Engineer: The target is a bacterial PTS system IIB component: MKLHLHIDNRLIHGQVTVTWCSFYGANMIIVVNDKVAVDPIQKIMLPQAARGLPTKVLGVKEAIDYLKTLENQPGAALVIAKTPEDALGLLDGGLKFESVNVGNQAPVPGTKPVMVFPWIAVTSEDAQTYQKITAYGYRITPKRTPADRDIDLVEELKKKKLLV

The starting design is a 69-residue minibinder: QEFLDEDEYILENFKEVMEEFGDDGKEEFLIRIKKAVKNKKNKKMKIKLLALVEEFLREARRRRRRRRQ

Structure prediction before any mutation:
């Protein structure tokens, strides 16, 4: 199965998420975060927000195990990690993706992020996580929608002096 | 503030879900959310979400009764 990795703290966000699924030809959604996976409200809400697409809400380890079972299956999935750390965890677990995109990253309370884009707040720690993700061989895009400009997020982080 | 906190995003998502929800399965979904909300520890979010759920439940039950006539 072709996997497309998104980092988005809003998780499943209305028509935007559906537009991405259509763009990728994705026929299922996997939401990944340990705290979200045990939130009984989100476990009910997120599948309903997916507008009829099959949806699973899993912790990082569960997602690695589940997605490995799909390796030789046809089709495509949109995999939504809540944070950059969740996305790195999936890669460290040996998962392979066709693409990596950041759709939204809210500032974390008590931190001092740089606003790299109006929809992406990055701390120095986040920048190091993104560098580790790109070291797996991925060019990370900062697109809210498929129509957004094709920008290399890591190059923008270097311009903002969040990376060397 | 440019961003909502996580509880505010949940409330926004719930409202969006309810705007697009057809009659089929709506009452069952609302009952499931109500049960999950009762166990929520955040009082402010619990109060807001439960109030919305109860309002939509009353409407769903009213519409079901009308269809029977």
């Amino acid at each position: 199965m072709k996997l497309h990795l998104h980092i988005d703290n809003r998780l499943i966000h209305g028509q935007v998420t559906v537009t991405w699924c259509s763009f990728y030809g994705a026929n299922m959604i996997i939401v990944v975060n340990d705290k979200v996976a045990v939130d009984p409200i989100q476990k009910i809400m997120l599948p309903q927000a997916a507008r009829g697409l099959p949806t699973k809400v899993l912790g990082v380890k569960e997602a690695i195990d589940y997605l490995k079972t799909l390796e030789n299956q046809p089709g495509a999935a949109l995999v939504i990690a809540k944070t950059p750390e969740d996305a790195l965890g999936l890669l460290d677990g040996g998962l392979k993706f066709e693409s990596v995109n950041v759709g939204n990253q809210a500032p974390v309370p008590g931190t001092k992020p740089v606003m790299v884009f109006p929809w992406i707040a990055v701390t120095s720690e986040d920048a190091q996580t993104y560098q580790k993700i790109t070291a797996y061989g991925y060019r990370i895009t900062p697109k809210r929608t498929p129509a957004d400009r094709d920008i290399d997020l890591v190059e923008e982080l270097k311009k903002k002096k969040l990376l060397v | 503030q440019e961003f909502l906190d996580e509880d505010e995003y949940i409330l926004e998502n719930f409202k969006e879900v309810m705007e697009e929800f057809g009659d089929d399965g709506k009452e069952e979904f609302l009952i499931r959310i109500k049960k999950a909300v009762k166990n929520k520890k955040n009082k402010k979010m619990k109060i807001k979400l439960l109030a919305l759920v109860e309002e939509f439940l009353r409407e769903a039950r009213r519409r079901r009764r009308r269809r029977r006539q």

How does it sit?

Analyst: Every structure and binding effect discussed here is computed, not measured. The binder's first two helices cover the target's helical stretch from Pro40 to Ala49, and its third helix reaches target Ile41. Its N-terminal loop rests against target Ala106 and Pro107, while its Glu6 and Glu20 form salt bridges with target Lys82 and Arg51. This is our reference until a candidate improves on it.

Engineer: What do the binder substitutions p.Glu12Val, p.Glu16Arg and p.Phe29Val do together?

Analyst: The predicted effect is negative. Positions 12 and 16 make little or no contact either way, while Val29 keeps target Gln48 but loses Ile44. The smaller side chain may be responsible, though this candidate doesn't isolate it.

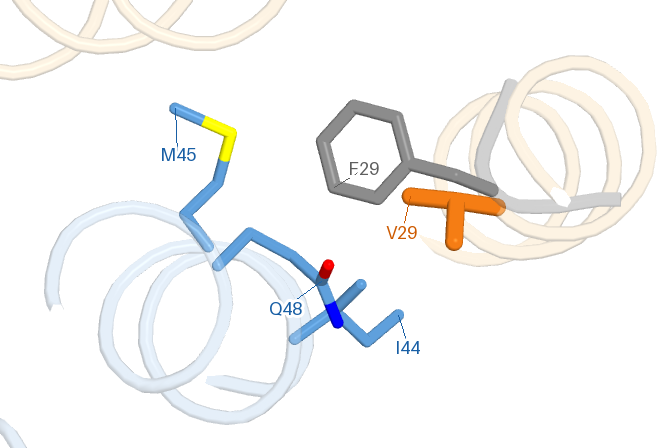
Binder p.Phe29Val beside target Ile44, Met45 and Gln48, with the old side chain gray, the new one orange and target residues blue. Here and below, any dashes link polar atoms that lie close in one sampled model; only those that persist from model to model count as bonds in the text.

Engineer: And p.Glu12Arg alone?

Analyst: It is predicted to be neutral. Glutamate has no lasting contact, and arginine only grazes target His13, so reversing the charge seems to matter little.

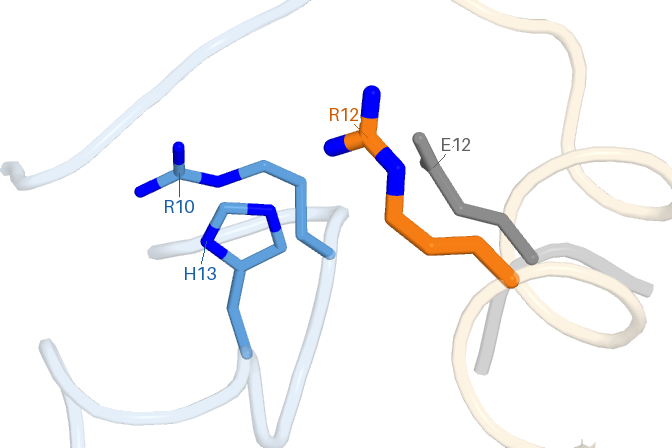
Binder p.Glu12Arg near target Arg10 and His13.

Engineer: What about p.Phe3Trp, in the N-terminal loop?

Analyst: The prediction is essentially unchanged. Tryptophan keeps phenylalanine's contacts with target Ala106, Pro107, Met115 and Trp119, and adds Gln105 to no evident benefit.

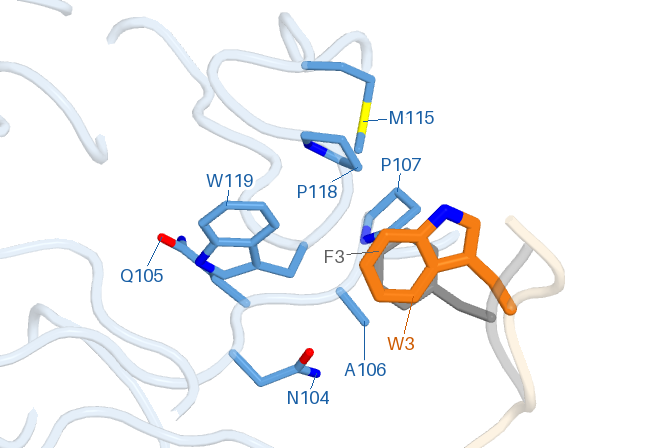
Binder p.Phe3Trp with target Gln105, Ala106, Pro107, Met115 and Trp119.

Engineer: And p.Phe3Leu?

Analyst: The predicted effect is positive, and this becomes the reference. Leucine itself lies against only target Pro107, but binder Gln1 gains a hydrogen bond to target Asn104 and contact with Ala106, and binder Leu4 reaches target Asn9. A smaller residue may let the whole loop settle better.

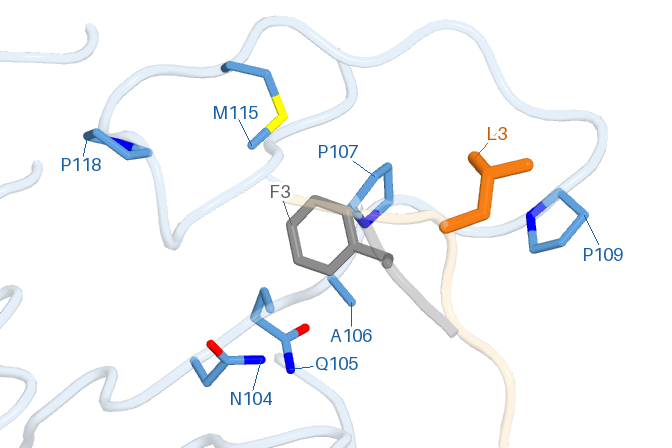
Binder p.Phe3Leu with target Asn104, Ala106, Pro107 and Met115.

Engineer: How does p.Glu16Asp fare, in the first helix?

Analyst: It has no appreciable predicted effect. Glutamate merely brushes target Gly14 and Arg51, and the shorter aspartate keeps the charge and still brushes Arg51.

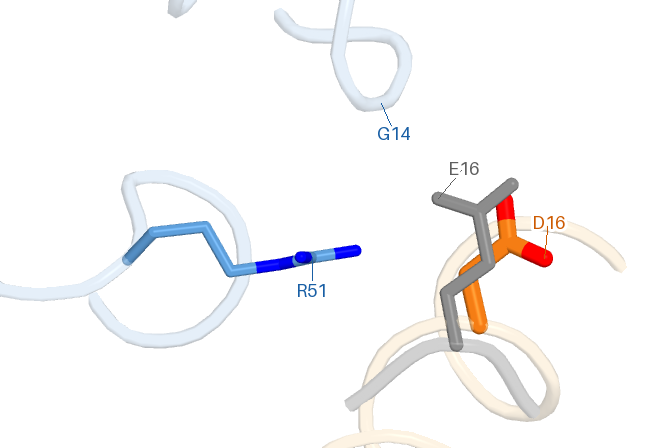
Binder p.Glu16Asp near target Gly14 and Arg51.

Engineer: Suppose p.Ile10Gln, p.Glu20His and p.Ala36Gly come together.

Analyst: The predicted effect is strongly negative, and the binder shifts. Gln10 loosens from target Gln42, His20 trades the salt bridge with target Arg51 for a hydrogen bond, and Gly36 hardly reaches target Pro40 and Ile41. The loop's recent gains vanish too. Any of these losses could contribute.

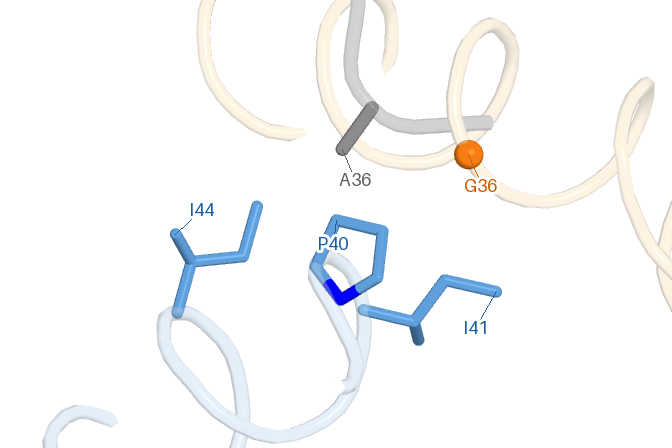
Binder p.Ala36Gly opposite target Pro40, Ile41 and Ile44.

Engineer: What about p.Glu2Gln, p.Leu3Val and p.Arg32Tyr?

Analyst: Their predicted effect is also strongly negative. Val3 still meets target Pro107 and Tyr32 still meets target Ile44, but position 2 loses its faint contacts, and binder Gln1 and Leu4 give up their gains. A disturbed loop is plausible, though no single substitution can be blamed.

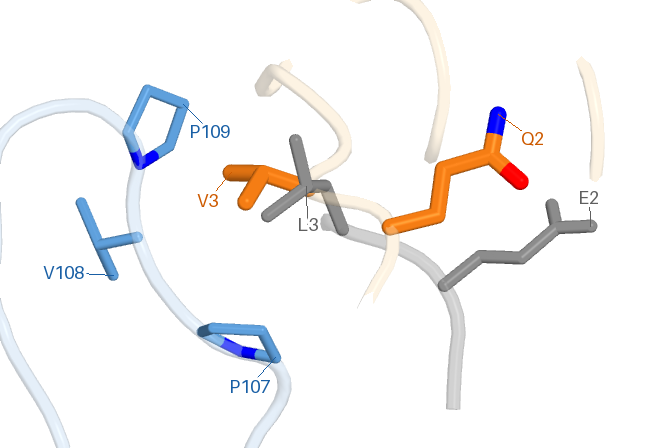
Binder p.Leu3Val and p.Glu2Gln beside target Pro107, Val108 and Pro109.

Engineer: What does p.Ala36Thr do in the second helix?

Analyst: It has a large negative predicted effect. Threonine keeps target Pro40 and Ile41 and adds Ile44, while binder Leu4 loses target Ala106. A branched, partly polar side chain may fit poorly where alanine's methyl meets this hydrophobic surface.

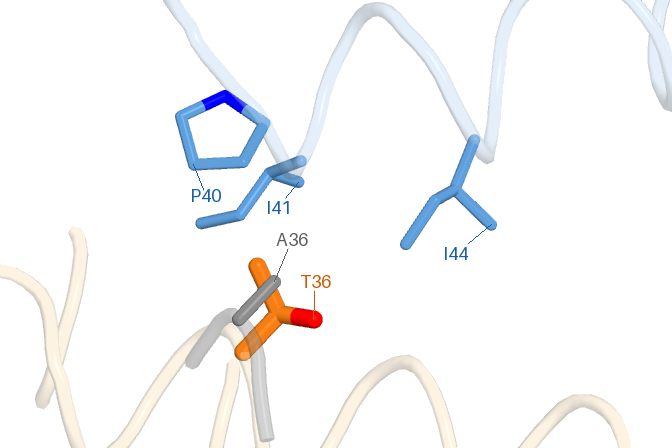
Binder p.Ala36Thr opposite target Pro40, Ile41 and Ile44.

Engineer: And p.Leu49Gly, in the third helix?

Analyst: The prediction is sharply negative. Leucine rests on target Ile41, whereas the glycine candidate cannot be placed reliably. Glycine removes hydrophobic bulk and may also destabilize the helix.

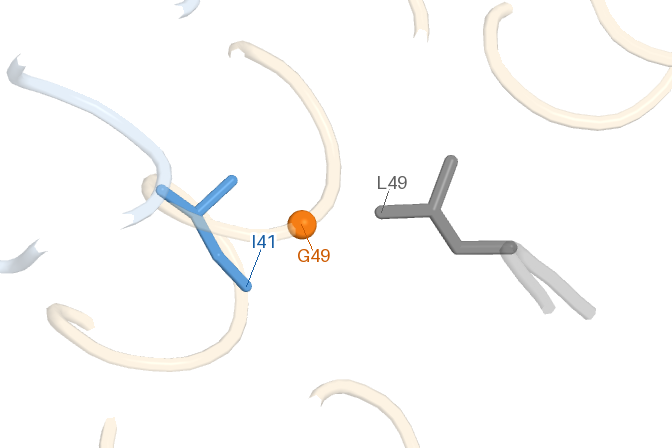
Binder p.Leu49Gly overlaid on the reference pose, beside target Ile41.

Engineer: What about p.Leu49Lys?

Analyst: Again the predicted effect is strongly negative, with no dependable binding arrangement. Lysine is long but charged, so both results suggest a need for hydrophobic bulk here, whether for target Ile41 or the binder's own fold.

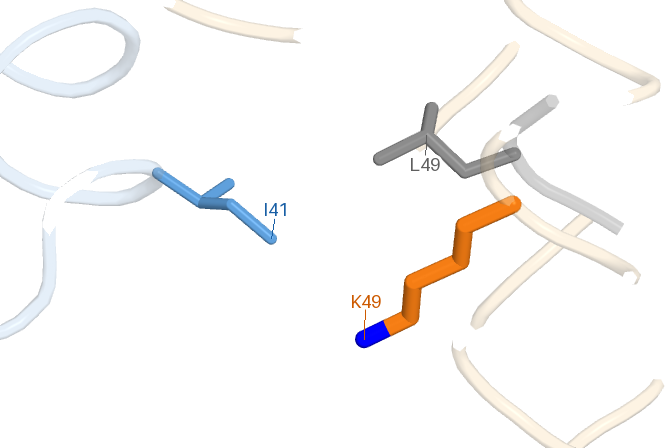
Binder p.Leu49Lys overlaid on the reference pose, beside target Ile41.

Engineer: How do p.Gln1Val, p.Tyr9Trp and p.Phe21Leu fare?

Analyst: Together their predicted effect is negative. Tyrosine lies against target Arg10, while tryptophan hydrogen-bonds to that residue's backbone and reaches target Met45 and Leu46. However, Val1 loses the hydrogen bond to target Asn104, and Leu21 only skims target Gln48. Those losses may outweigh the gains.

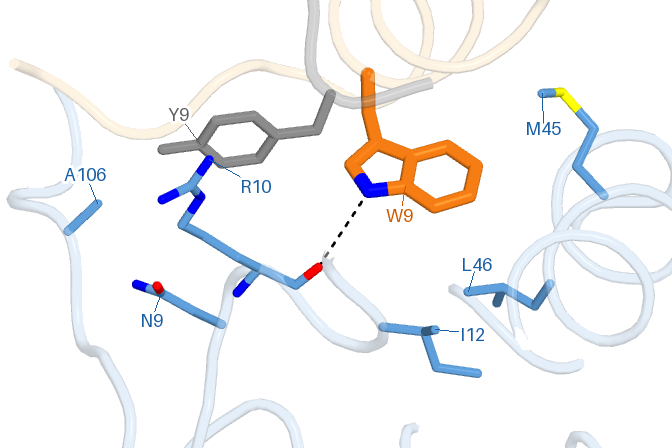
Binder p.Tyr9Trp with target Arg10, Met45 and Leu46.

Engineer: And p.Gln1Thr, p.Leu4Phe and p.Met45Phe?

Analyst: This candidate has a positive predicted effect and becomes the reference, retaining Leu3. Phe4 keeps leucine's contacts, including a backbone hydrogen bond with target Pro107, and adds target Lys82. Binder Phe45 sits against target Ile41, which methionine scarcely reaches. Thr1 gives up target Asn104 and Ala106, keeps Pro107 and gains Met115. The rings may fill space better, but the credit cannot be divided.

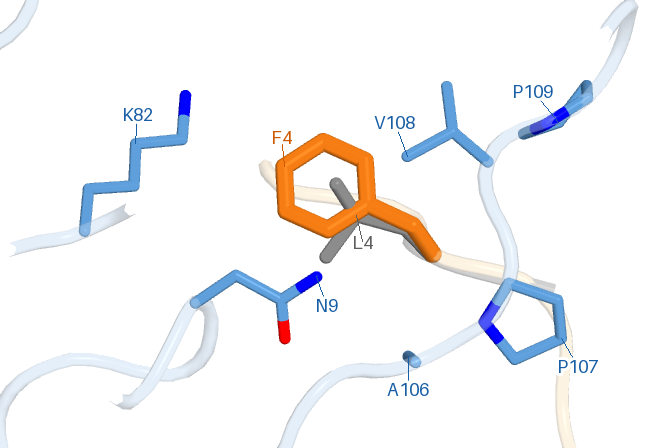
Binder p.Leu4Phe with target Asn9, Lys82, Ala106, Pro107 and Val108.

Engineer: What does p.Lys40Tyr do, in the loop after the second helix?

Analyst: Its predicted effect is strongly negative. Tyrosine engages target Ile41 more than lysine does, but binder Ile10 loses that same residue and binder Phe4 loses target Lys82. The ring may displace better contacts.

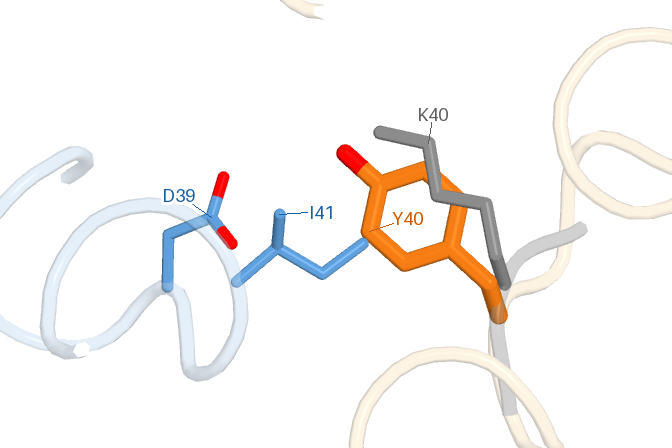
Binder p.Lys40Tyr near target Asp39 and Ile41.

Engineer: And p.Asn13Val, in the first helix?

Analyst: The prediction is negative. Asparagine hydrogen-bonds to the backbone of target Ile12 and touches target Met45 and Ala49; valine keeps only Met45. Its side chain cannot hydrogen-bond, and new bonds elsewhere apparently don't compensate.

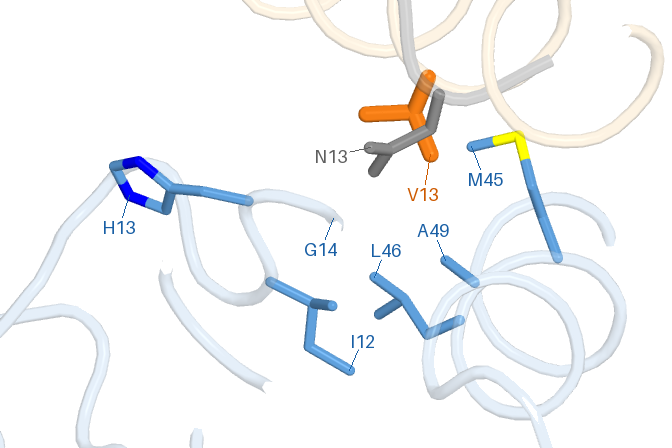
Binder p.Asn13Val with target Ile12, Met45 and Ala49.

Engineer: How does p.Ala36Thr behave on this reference?

Analyst: The predicted effect is negative. Threonine again adds target Ile44, but binder Ile33 loses target Met45 and binder Phe45 loses target Ile41. Despite a new salt bridge from binder Lys40 to target Asp39, the added bulk seems to unsettle nearby packing.

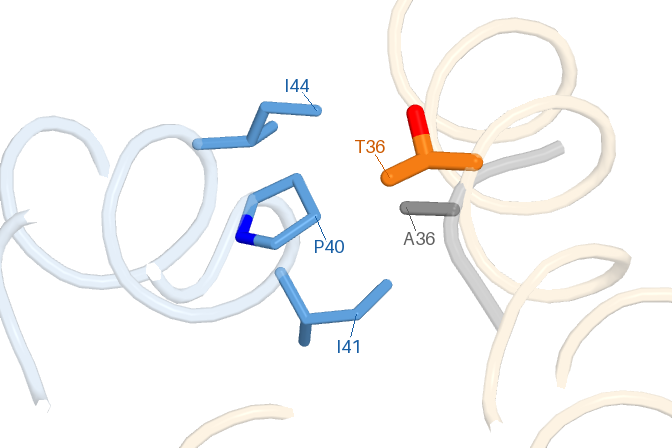
Binder p.Ala36Thr beside target Pro40, Ile41 and Ile44.

Engineer: What if p.Phe14Val and p.Val17Ile accompany p.Ala36Thr?

Analyst: That gives a large negative predicted effect. Ile17 keeps target Gln48 and Ala49, and Thr36 adds target Ile44, but Val14 nearly loses target Met45, and binder Asn13 loses its hydrogen bond. Removing the ring may compound threonine's cost.

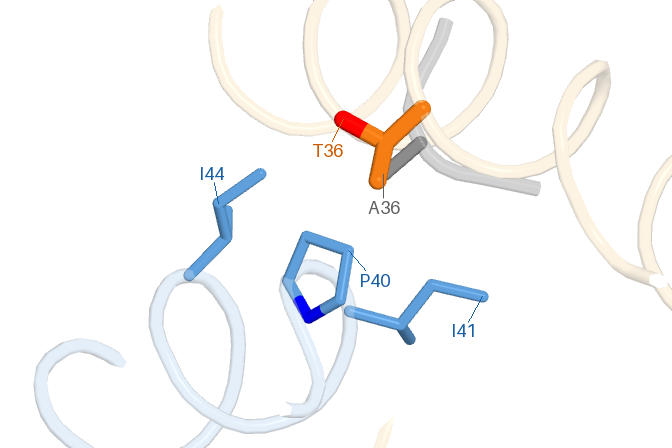
Binder p.Ala36Thr in this combination, with target Pro40, Ile41 and Ile44.

Engineer: What about p.Thr1Phe?

Analyst: The predicted effect is neutral. Both residues touch target Pro107 and Met115, so the ring finds no new partner.

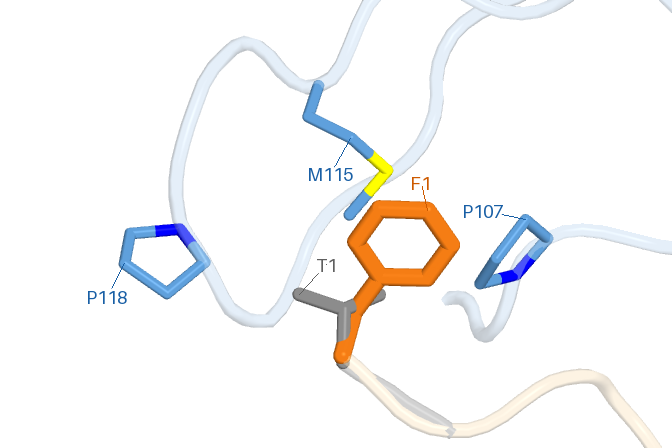
Binder p.Thr1Phe near target Pro107, Met115 and Pro118.

Engineer: And p.Val37Thr, in the second helix?

Analyst: The prediction hardly moves. Threonine resembles valine in shape and keeps the contact with target Ile41, so its hydroxyl seems tolerated.

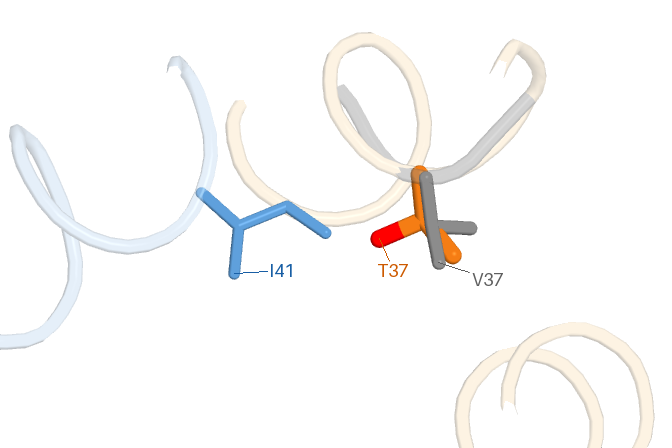
Binder p.Val37Thr beside target Ile41.

Engineer: Which design is best overall?

Analyst: The one carrying p.Gln1Thr, p.Phe3Leu, p.Leu4Phe and p.Met45Phe, which has a confidently modelled interface and a positive predicted effect relative to the start: TELFDEDEYILENFKEVMEEFGDDGKEEFLIRIKKAVKNKKNKKFKIKLLALVEEFLREARRRRRRRRQ

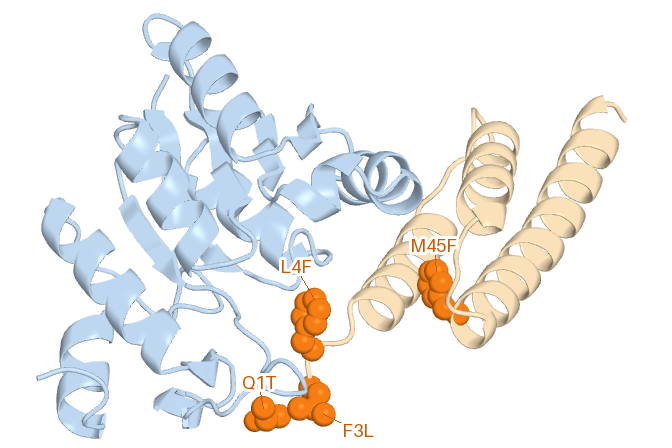
The final complex, with the target pale blue, the binder pale orange and side chains that differ from the start as orange spheres.

Engineer: So what does this target want from a binder?

Analyst: The predictions favor close hydrophobic cover of target Pro40, Ile41, Ile44 and Met45. On the binder, that means a small alanine at 36 and leucine at 49, and probably Ile10 and phenylalanines at 14, 29 and 45, though those change only in combinations. Near target Pro107, they favor leucine over an aromatic residue at binder position 3, with Phe4 a plausible partner. Among the binder's polar contacts, they support keeping Asn13 on the target backbone and, less certainly, Glu20 opposite target Arg51.

Binder positions 1, 12, 16 and 37 each tolerate the single substitution seen there. The predictions argue against threonine at 36, tyrosine at 40, valine at 13, and glycine or lysine at 49. They also suggest judging any added contact by what the rest of the interface gives up for it.